Nanobody design against an HPr domain from Collinsella

The surface this nanobody covers is a patch of helices with a short strand and loops beside them, mixing hydrophobic side chains with a few acidic ones. It belongs to an HPr domain-containing protein from Collinsella, and the sequence shown may be just one domain of that protein.

Target: MITISHVILSPQGLHARPIAQLCRCALDHASAIAVATRGNEADARDMVALMGLDARAGDELIITVEGPDEEPCAAAVRELCATAL

Starting nanobody: QVQLQESGGGLVQAGGSLRLSCAASGRTFSINVMAWFRQTPGKEREFVAAIKLSGGGTLYADSVKGRLTISRGNAKNTVSLQMNVLKPDDTAVYYCAALERIGGRRRLYWGQGTQVTVSS

Backbone model:
Amino acid sequence: MITISHVILSPQGLHARPIAQLCRCALDHASAIAVATRGNEADARDMVALMGLDARAGDELIITVEGPDEEPCAAAVRELCATAL
Amino acid sequence: QVQLQESGGGLVQAGGSLRLSCAASGRTFSINVMAWFRQTPGKEREFVAAIKLSGGGTLYADSVKGRLTISRGNAKNTVSLQMNVLKPDDTAVYYCAALERIGGRRRLYWGQGTQVTVSS
């Protein structure tokens, strides 16, 4: 299991584009991706749940990646956080 | 504790338009997202569109972008789905869904569904 901590820098927060990117990343890997902030959690394959987190600029995301391909999956998640969040 | 009522389904010719509505009633103060899903017989239920009830942010499935539009209705906790340039492939039962979040818990409510049939 790999845990990633990221503070959202994008002024738009976790909006439609990074939600779609997270979901695509989750669907492309065998690992489970969970996204948590402010006491709420969502599976990254569930775009409605990700939208419901209502994560904003300045919120800390705790992202857990667990599975057989967790290392390349976590690398993709880190890149997404660096470029879109 | 939350009830969802869909309306506006029916039979329409290919290329036509239809507007679905969904109203949430009951203990709705914790509902933060409303969404539409659809299902054809023998297939899994498919995400169509979602909208935040605060701020109005929207999300669409790739298969419906540009043709279907989700919006908030005039009444609180009401959403609609404007469906344009309808194709026979859009024939399905359309379900309204509402996401409730209370203290970190997630609950998803479903409507009964409304049939949309697109004839060629």

All structures and outcomes here are computed predictions, not measured results. Residues are numbered sequentially along each chain, without an antibody numbering scheme. Each round makes one change to the best design so far, the incumbent.

1. Asparagine in place of Arg106, in the binder's CDR3, is superior by the score and becomes the incumbent. The starting design has no dependable pose, whereas this one settles with Asn106 just brushing the target's Glu41, Ala42 and Ala49. Such light contact explains little, though a short, neutral side chain may be easier to accommodate than a long, charged one.

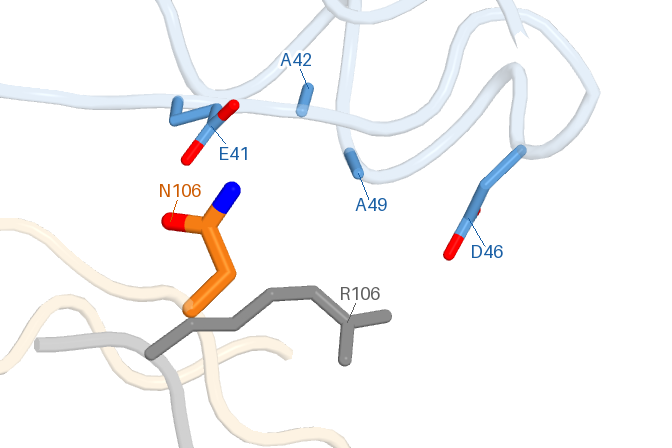
Asparagine in place of Arg106 near Glu41, Ala42, Asp46 and Ala49, with the old side chain gray, the new one orange and target residues blue. Here and below, any dashes link polar atoms that lie close in one sampled model; the text counts only contacts that most of the models share.

2. Arginine in place of Leu59, in CDR2, is far inferior by the score, so leucine stays. Leu59 rests against a hydrophobic cluster on the target's helices, made of Ala16, Ile19, Met47 and Met51. With arginine the pose becomes unreliable, plausibly because a charged group is costly to bury among those side chains.

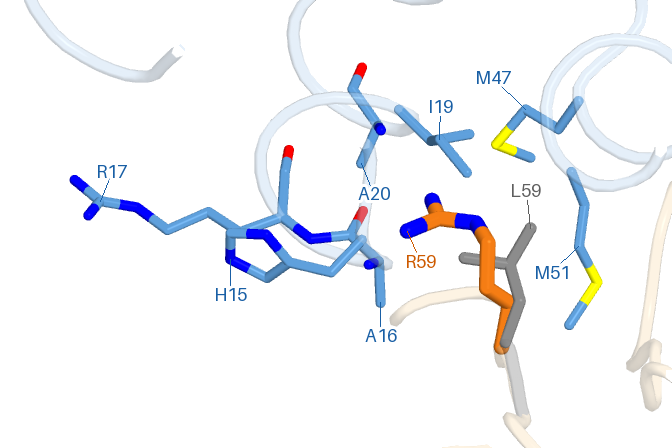
Arginine in place of Leu59, overlaid on the earlier pose beside target Ala16, Ile19, Met47 and Met51.

3. With tyrosine in place of Val33, in CDR1, the design is far inferior and the change is dropped. The compact valine fits against the target's Val48 and Met51, while the tyrosine variant cannot be placed with confidence. A large ring probably needs more room than this spot offers.

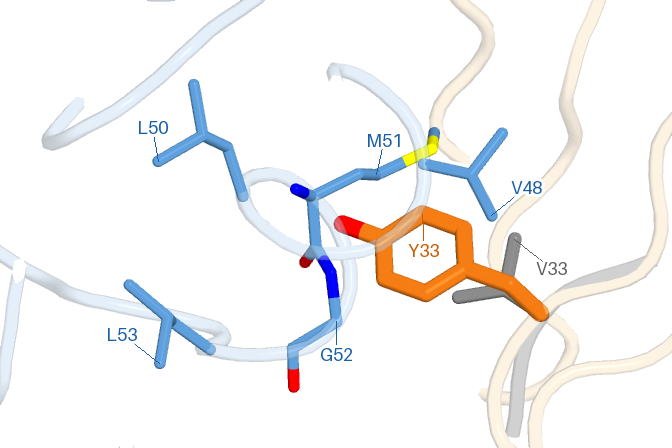
Tyrosine in place of Val33, overlaid on the earlier pose near target Val48, Met51 and Gly52.

4. Aspartate in place of Thr58, in CDR2, leaves the score about level, and threonine is retained. Either residue only grazes the target's Ala16 and Met51. Elsewhere, the binder's Arg101 gains hydrogen bonds to the backbone of target Gly52 and Leu53, but these bring no clear advantage.

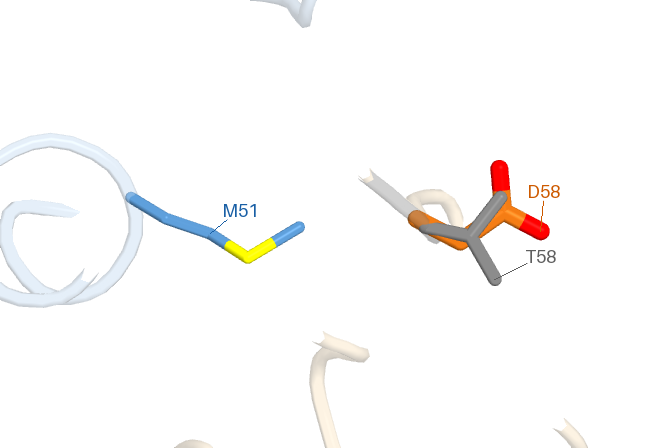
Aspartate in place of Thr58, shown with target Met51.

5. Alanine in place of Leu59 proves far inferior by the score and is discarded. A single methyl group is unlikely to reach across the target's Ala16, Ile19, Met47 and Met51 as leucine does, and no trustworthy pose emerges. Being nonpolar is apparently not enough here, since the side chain also has to fill the space.

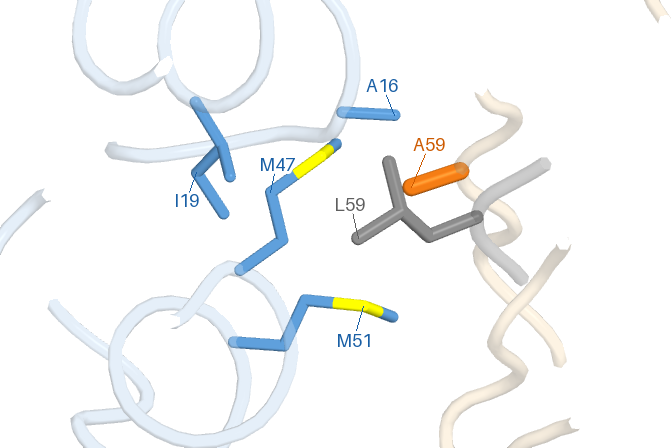
Alanine in place of Leu59, shown with target Ala16, Ile19, Met47 and Met51.

6. Tyrosine in place of Arg101, in CDR3, is far superior by the score and takes over as incumbent. The arginine lies against the target's Asn40 but also near its Arg38, a like charge. Tyrosine keeps the Asn40 contact, extends over Gly52 and Leu53, and hydrogen bonds to the backbone of Ala49, which the binder's Leu99 now also meets. The gain likely combines relief from repulsion with a ring that both covers surface and carries a hydroxyl.

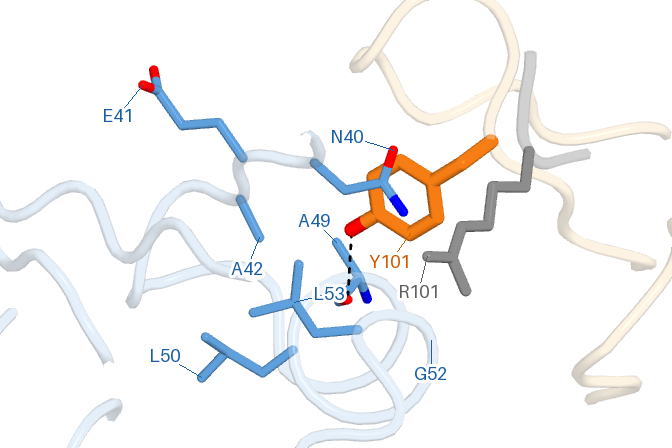
Tyrosine in place of Arg101, shown with target Asn40, Ala49, Gly52 and Leu53.

7. Putting tyrosine in place of Leu59 gives a far inferior design, and the incumbent stands. Leucine at this stage contacts the target's Ala16, Met47 and Met51. Tyrosine keeps Ala16 and Met51 and adds His15 and Ile19, but loses Met47. Touching more residues does not help, perhaps because a flat ring with a polar tip fits this cluster less well than a branched aliphatic chain.

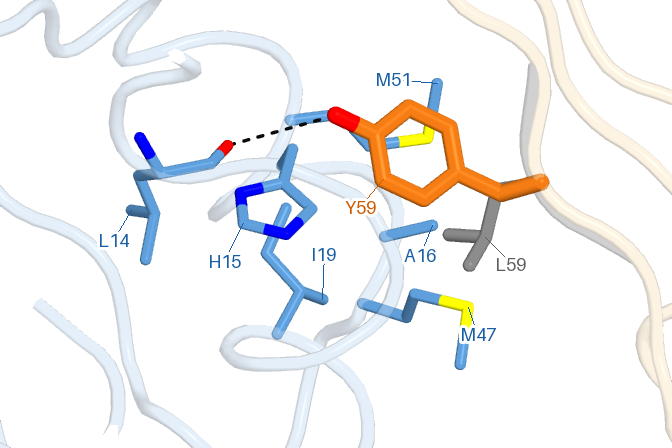
Tyrosine in place of Leu59, shown with target His15, Ala16, Ile19, Met47 and Met51.

8. Aspartate in place of Tyr101 is far inferior by the score, so tyrosine remains. The variant has no convincing pose to replace the ring's contacts with target Asn40, Ala49, Gly52 and Leu53. Although the target's Arg38 is nearby, a negative charge does not suffice, and aspartate is probably too short and polar to cover this surface.

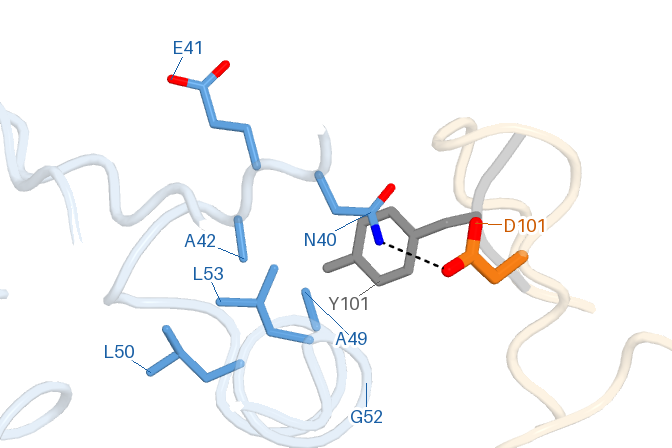
Aspartate in place of Tyr101, shown with target Asn40, Ala49, Gly52 and Leu53.

9. For lysine in place of Ala35, at the end of CDR1, the result is far inferior and alanine is kept. Ala35 makes only slight contact with the target's Val48, yet the lysine variant loses a reliable pose. A light contact need not mean spare room, and a long, charged chain may crowd Val48.

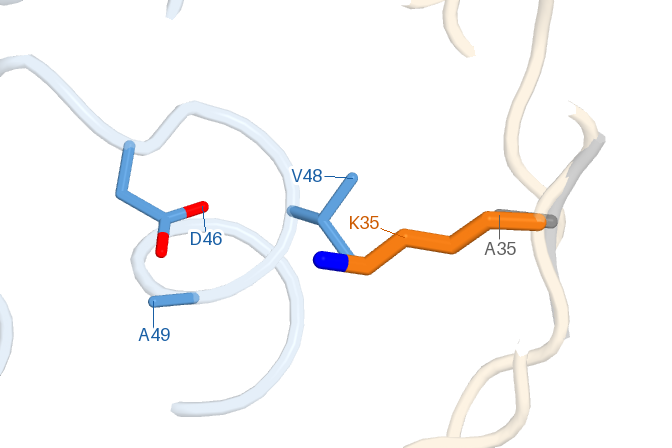
Lysine in place of Ala35, overlaid on the earlier pose beside target Asp46, Val48 and Ala49.

10. Methionine in place of Ala50, in CDR2, comes out far inferior by the score and is set aside. The alanine already sits against the target's Met51, and with methionine the docking is uncertain. Both residues are hydrophobic, so size is the likelier problem: the longer chain may take space that Met51 needs.

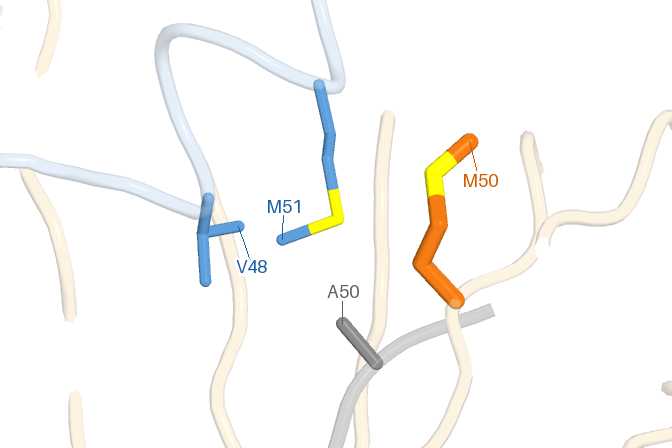
Methionine in place of Ala50, shown with target Val48 and Met51.

11. Arginine in place of Leu59, now on the incumbent carrying Tyr101, is again far inferior and is not adopted. Leucine's contacts with target Ala16, Met47 and Met51 give way to an unresolved pose. The improved CDR3 does not appear to compensate for a charge in this hydrophobic cluster.

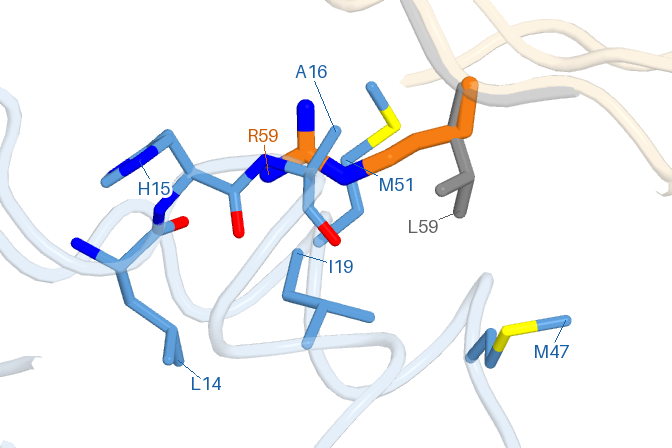
Arginine in place of Leu59, overlaid on the earlier pose near target His15, Ala16, Ile19, Met47 and Met51.

12. Threonine in place of Gly104, in CDR3, is inferior by the score, and glycine stays. Both form the same backbone-to-backbone hydrogen bond with Glu41 on the target's strand, so the contacts do not account for the difference. One possibility is that the loop favors a conformation easier for glycine than for a beta-branched residue.

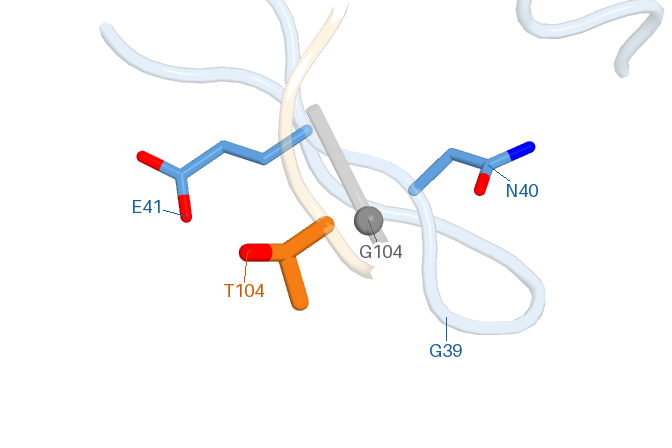
Threonine in place of Gly104, shown with target Gly39, Asn40 and Glu41.

13. Tyrosine in place of Leu108, in CDR3, yields a superior design, which becomes the incumbent. Leucine has no consistent contact with the target, whereas tyrosine lies against Asp46 and Val48 and hydrogen bonds to Asp46. The binder's Ala35 also closes up against Val48. Tyrosine seems suited to this boundary, offering a ring to the hydrophobic residue and a hydroxyl to the acidic one.

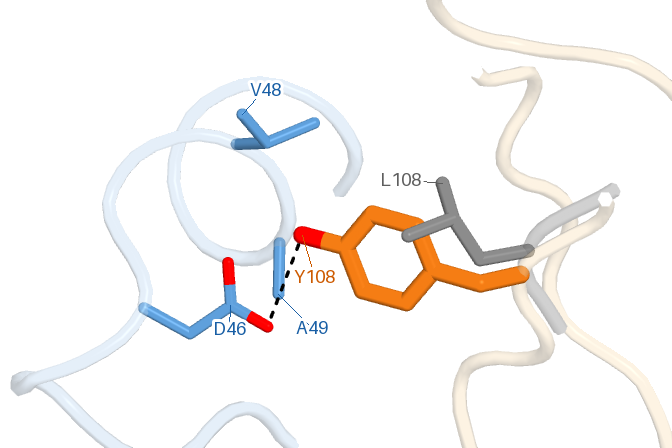
Tyrosine in place of Leu108, shown with target Asp46, Val48 and Ala49.

14. Methionine in place of Thr58 is essentially tied by the score, leaving the incumbent as it is. Like threonine, it only skims the target's Ala16 and Met51. With acidic and hydrophobic replacements both making little difference, this side chain probably lies at the margin of the interface.

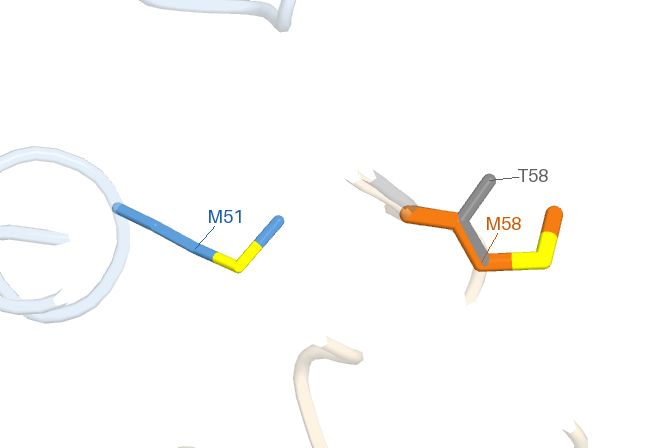
Methionine in place of Thr58, shown with target Met51.

15. With arginine in place of Ile102, in CDR3, the score is about the same and isoleucine is retained. Neither side chain keeps up any contact with the target. That likely explains why a large shift in chemistry matters so little, even right beside the binder's Tyr101.

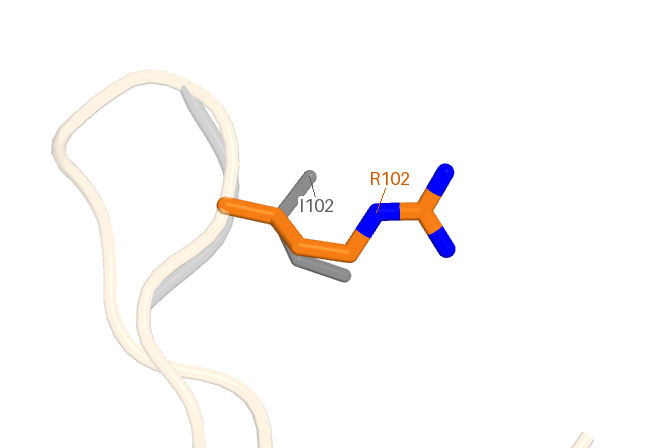
Arginine in place of Ile102, with no target residue near enough to be drawn.

16. Alanine in place of Tyr101 is far inferior by the score and is rejected. Only a faint touch on target Asn40 survives, without the Gly52 and Leu53 contacts or the hydrogen bond to Ala49. The binder's Leu99 also loses Ala49, and a new hydrogen bond from Asn106 to the backbone of target Glu41 does not compensate. Since alanine is uncharged too, tyrosine's advantage appears to go beyond removing a repulsion.

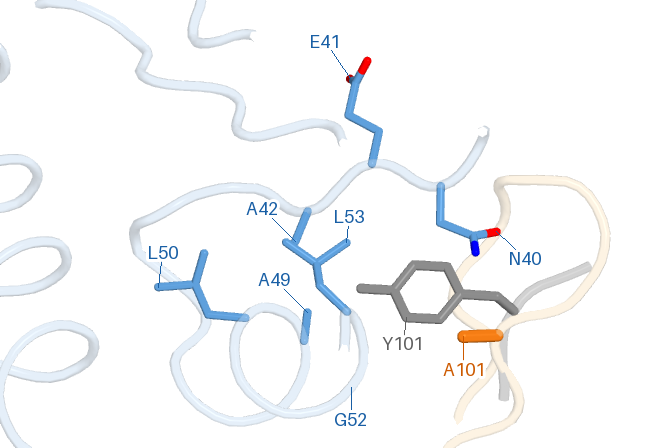
Alanine in place of Tyr101, shown with target Asn40, Ala49, Gly52 and Leu53.

17. Arginine in place of Tyr101, restoring the original residue, is inferior by the score, so tyrosine is kept. Arginine contacts target Asn40 and hydrogen bonds to the backbone of Gly52, but again sits near Arg38. As with alanine, the binder's Leu99 loses Ala49 while Asn106 gains a bond to the Glu41 backbone. The setback is smaller than with alanine or aspartate, perhaps because the long chain recovers part of tyrosine's reach.

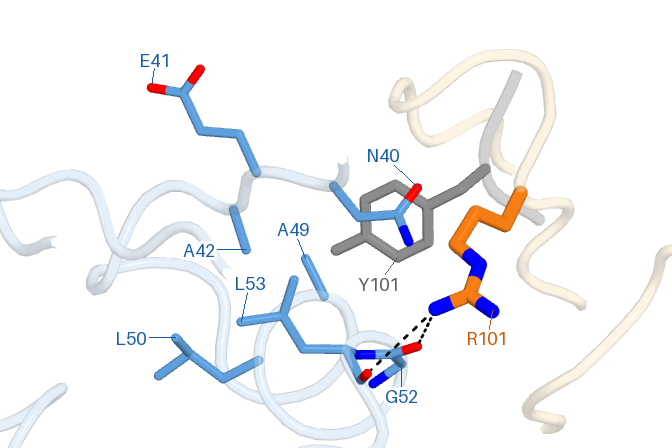
Arginine in place of Tyr101, shown with target Asn40, Ala49, Gly52 and Leu53.

The best design overall is the one from round 13, carrying Tyr101, Asn106 and Tyr108. It is far superior to the start by the score and has a confidently predicted interface, though whether it really binds is unknown.

Final nanobody: QVQLQESGGGLVQAGGSLRLSCAASGRTFSINVMAWFRQTPGKEREFVAAIKLSGGGTLYADSVKGRLTISRGNAKNTVSLQMNVLKPDDTAVYYCAALEYIGGRNRYYWGQGTQVTVSS

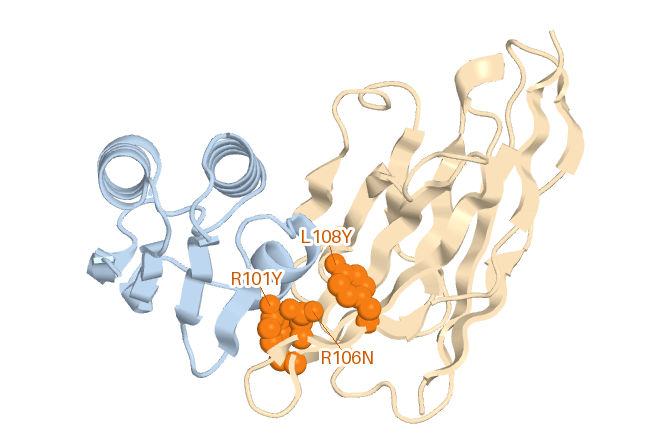
The whole final complex, with the target pale blue, the binder pale orange and side chains that differ from the start as orange spheres.

The predictions favor a close hydrophobic fit around the target's Met47, Val48 and Met51. On the binder, that means leucine at 59, which also reaches target Ala16 and Ile19, and small side chains at Val33, Ala35 and Ala50. Framework Phe37 and Phe47, with Leu99, complete the cover over Val48, although these three are never varied.

Where hydrophobic and polar surface meet, the predictions favor tyrosine: at 101 for the target's Asn40, Ala49, Gly52 and Leu53, and at 108 for its Asp46 and Val48. They also prefer asparagine to arginine at 106, and glycine to threonine at 104. The modelled rim adds salt bridges from binder Lys52 to target Asp54 and from binder Arg105 to target Glu41, plus a hydrogen bond from binder Asn32 to the backbone of target Gly52, none of them tested individually.

Binder positions 58 and 102 look tolerant. The changes to avoid, on these predictions, are added bulk at 33, 35 or 50, a charged, tiny or aromatic residue at 59, and a short or charged side chain at 101.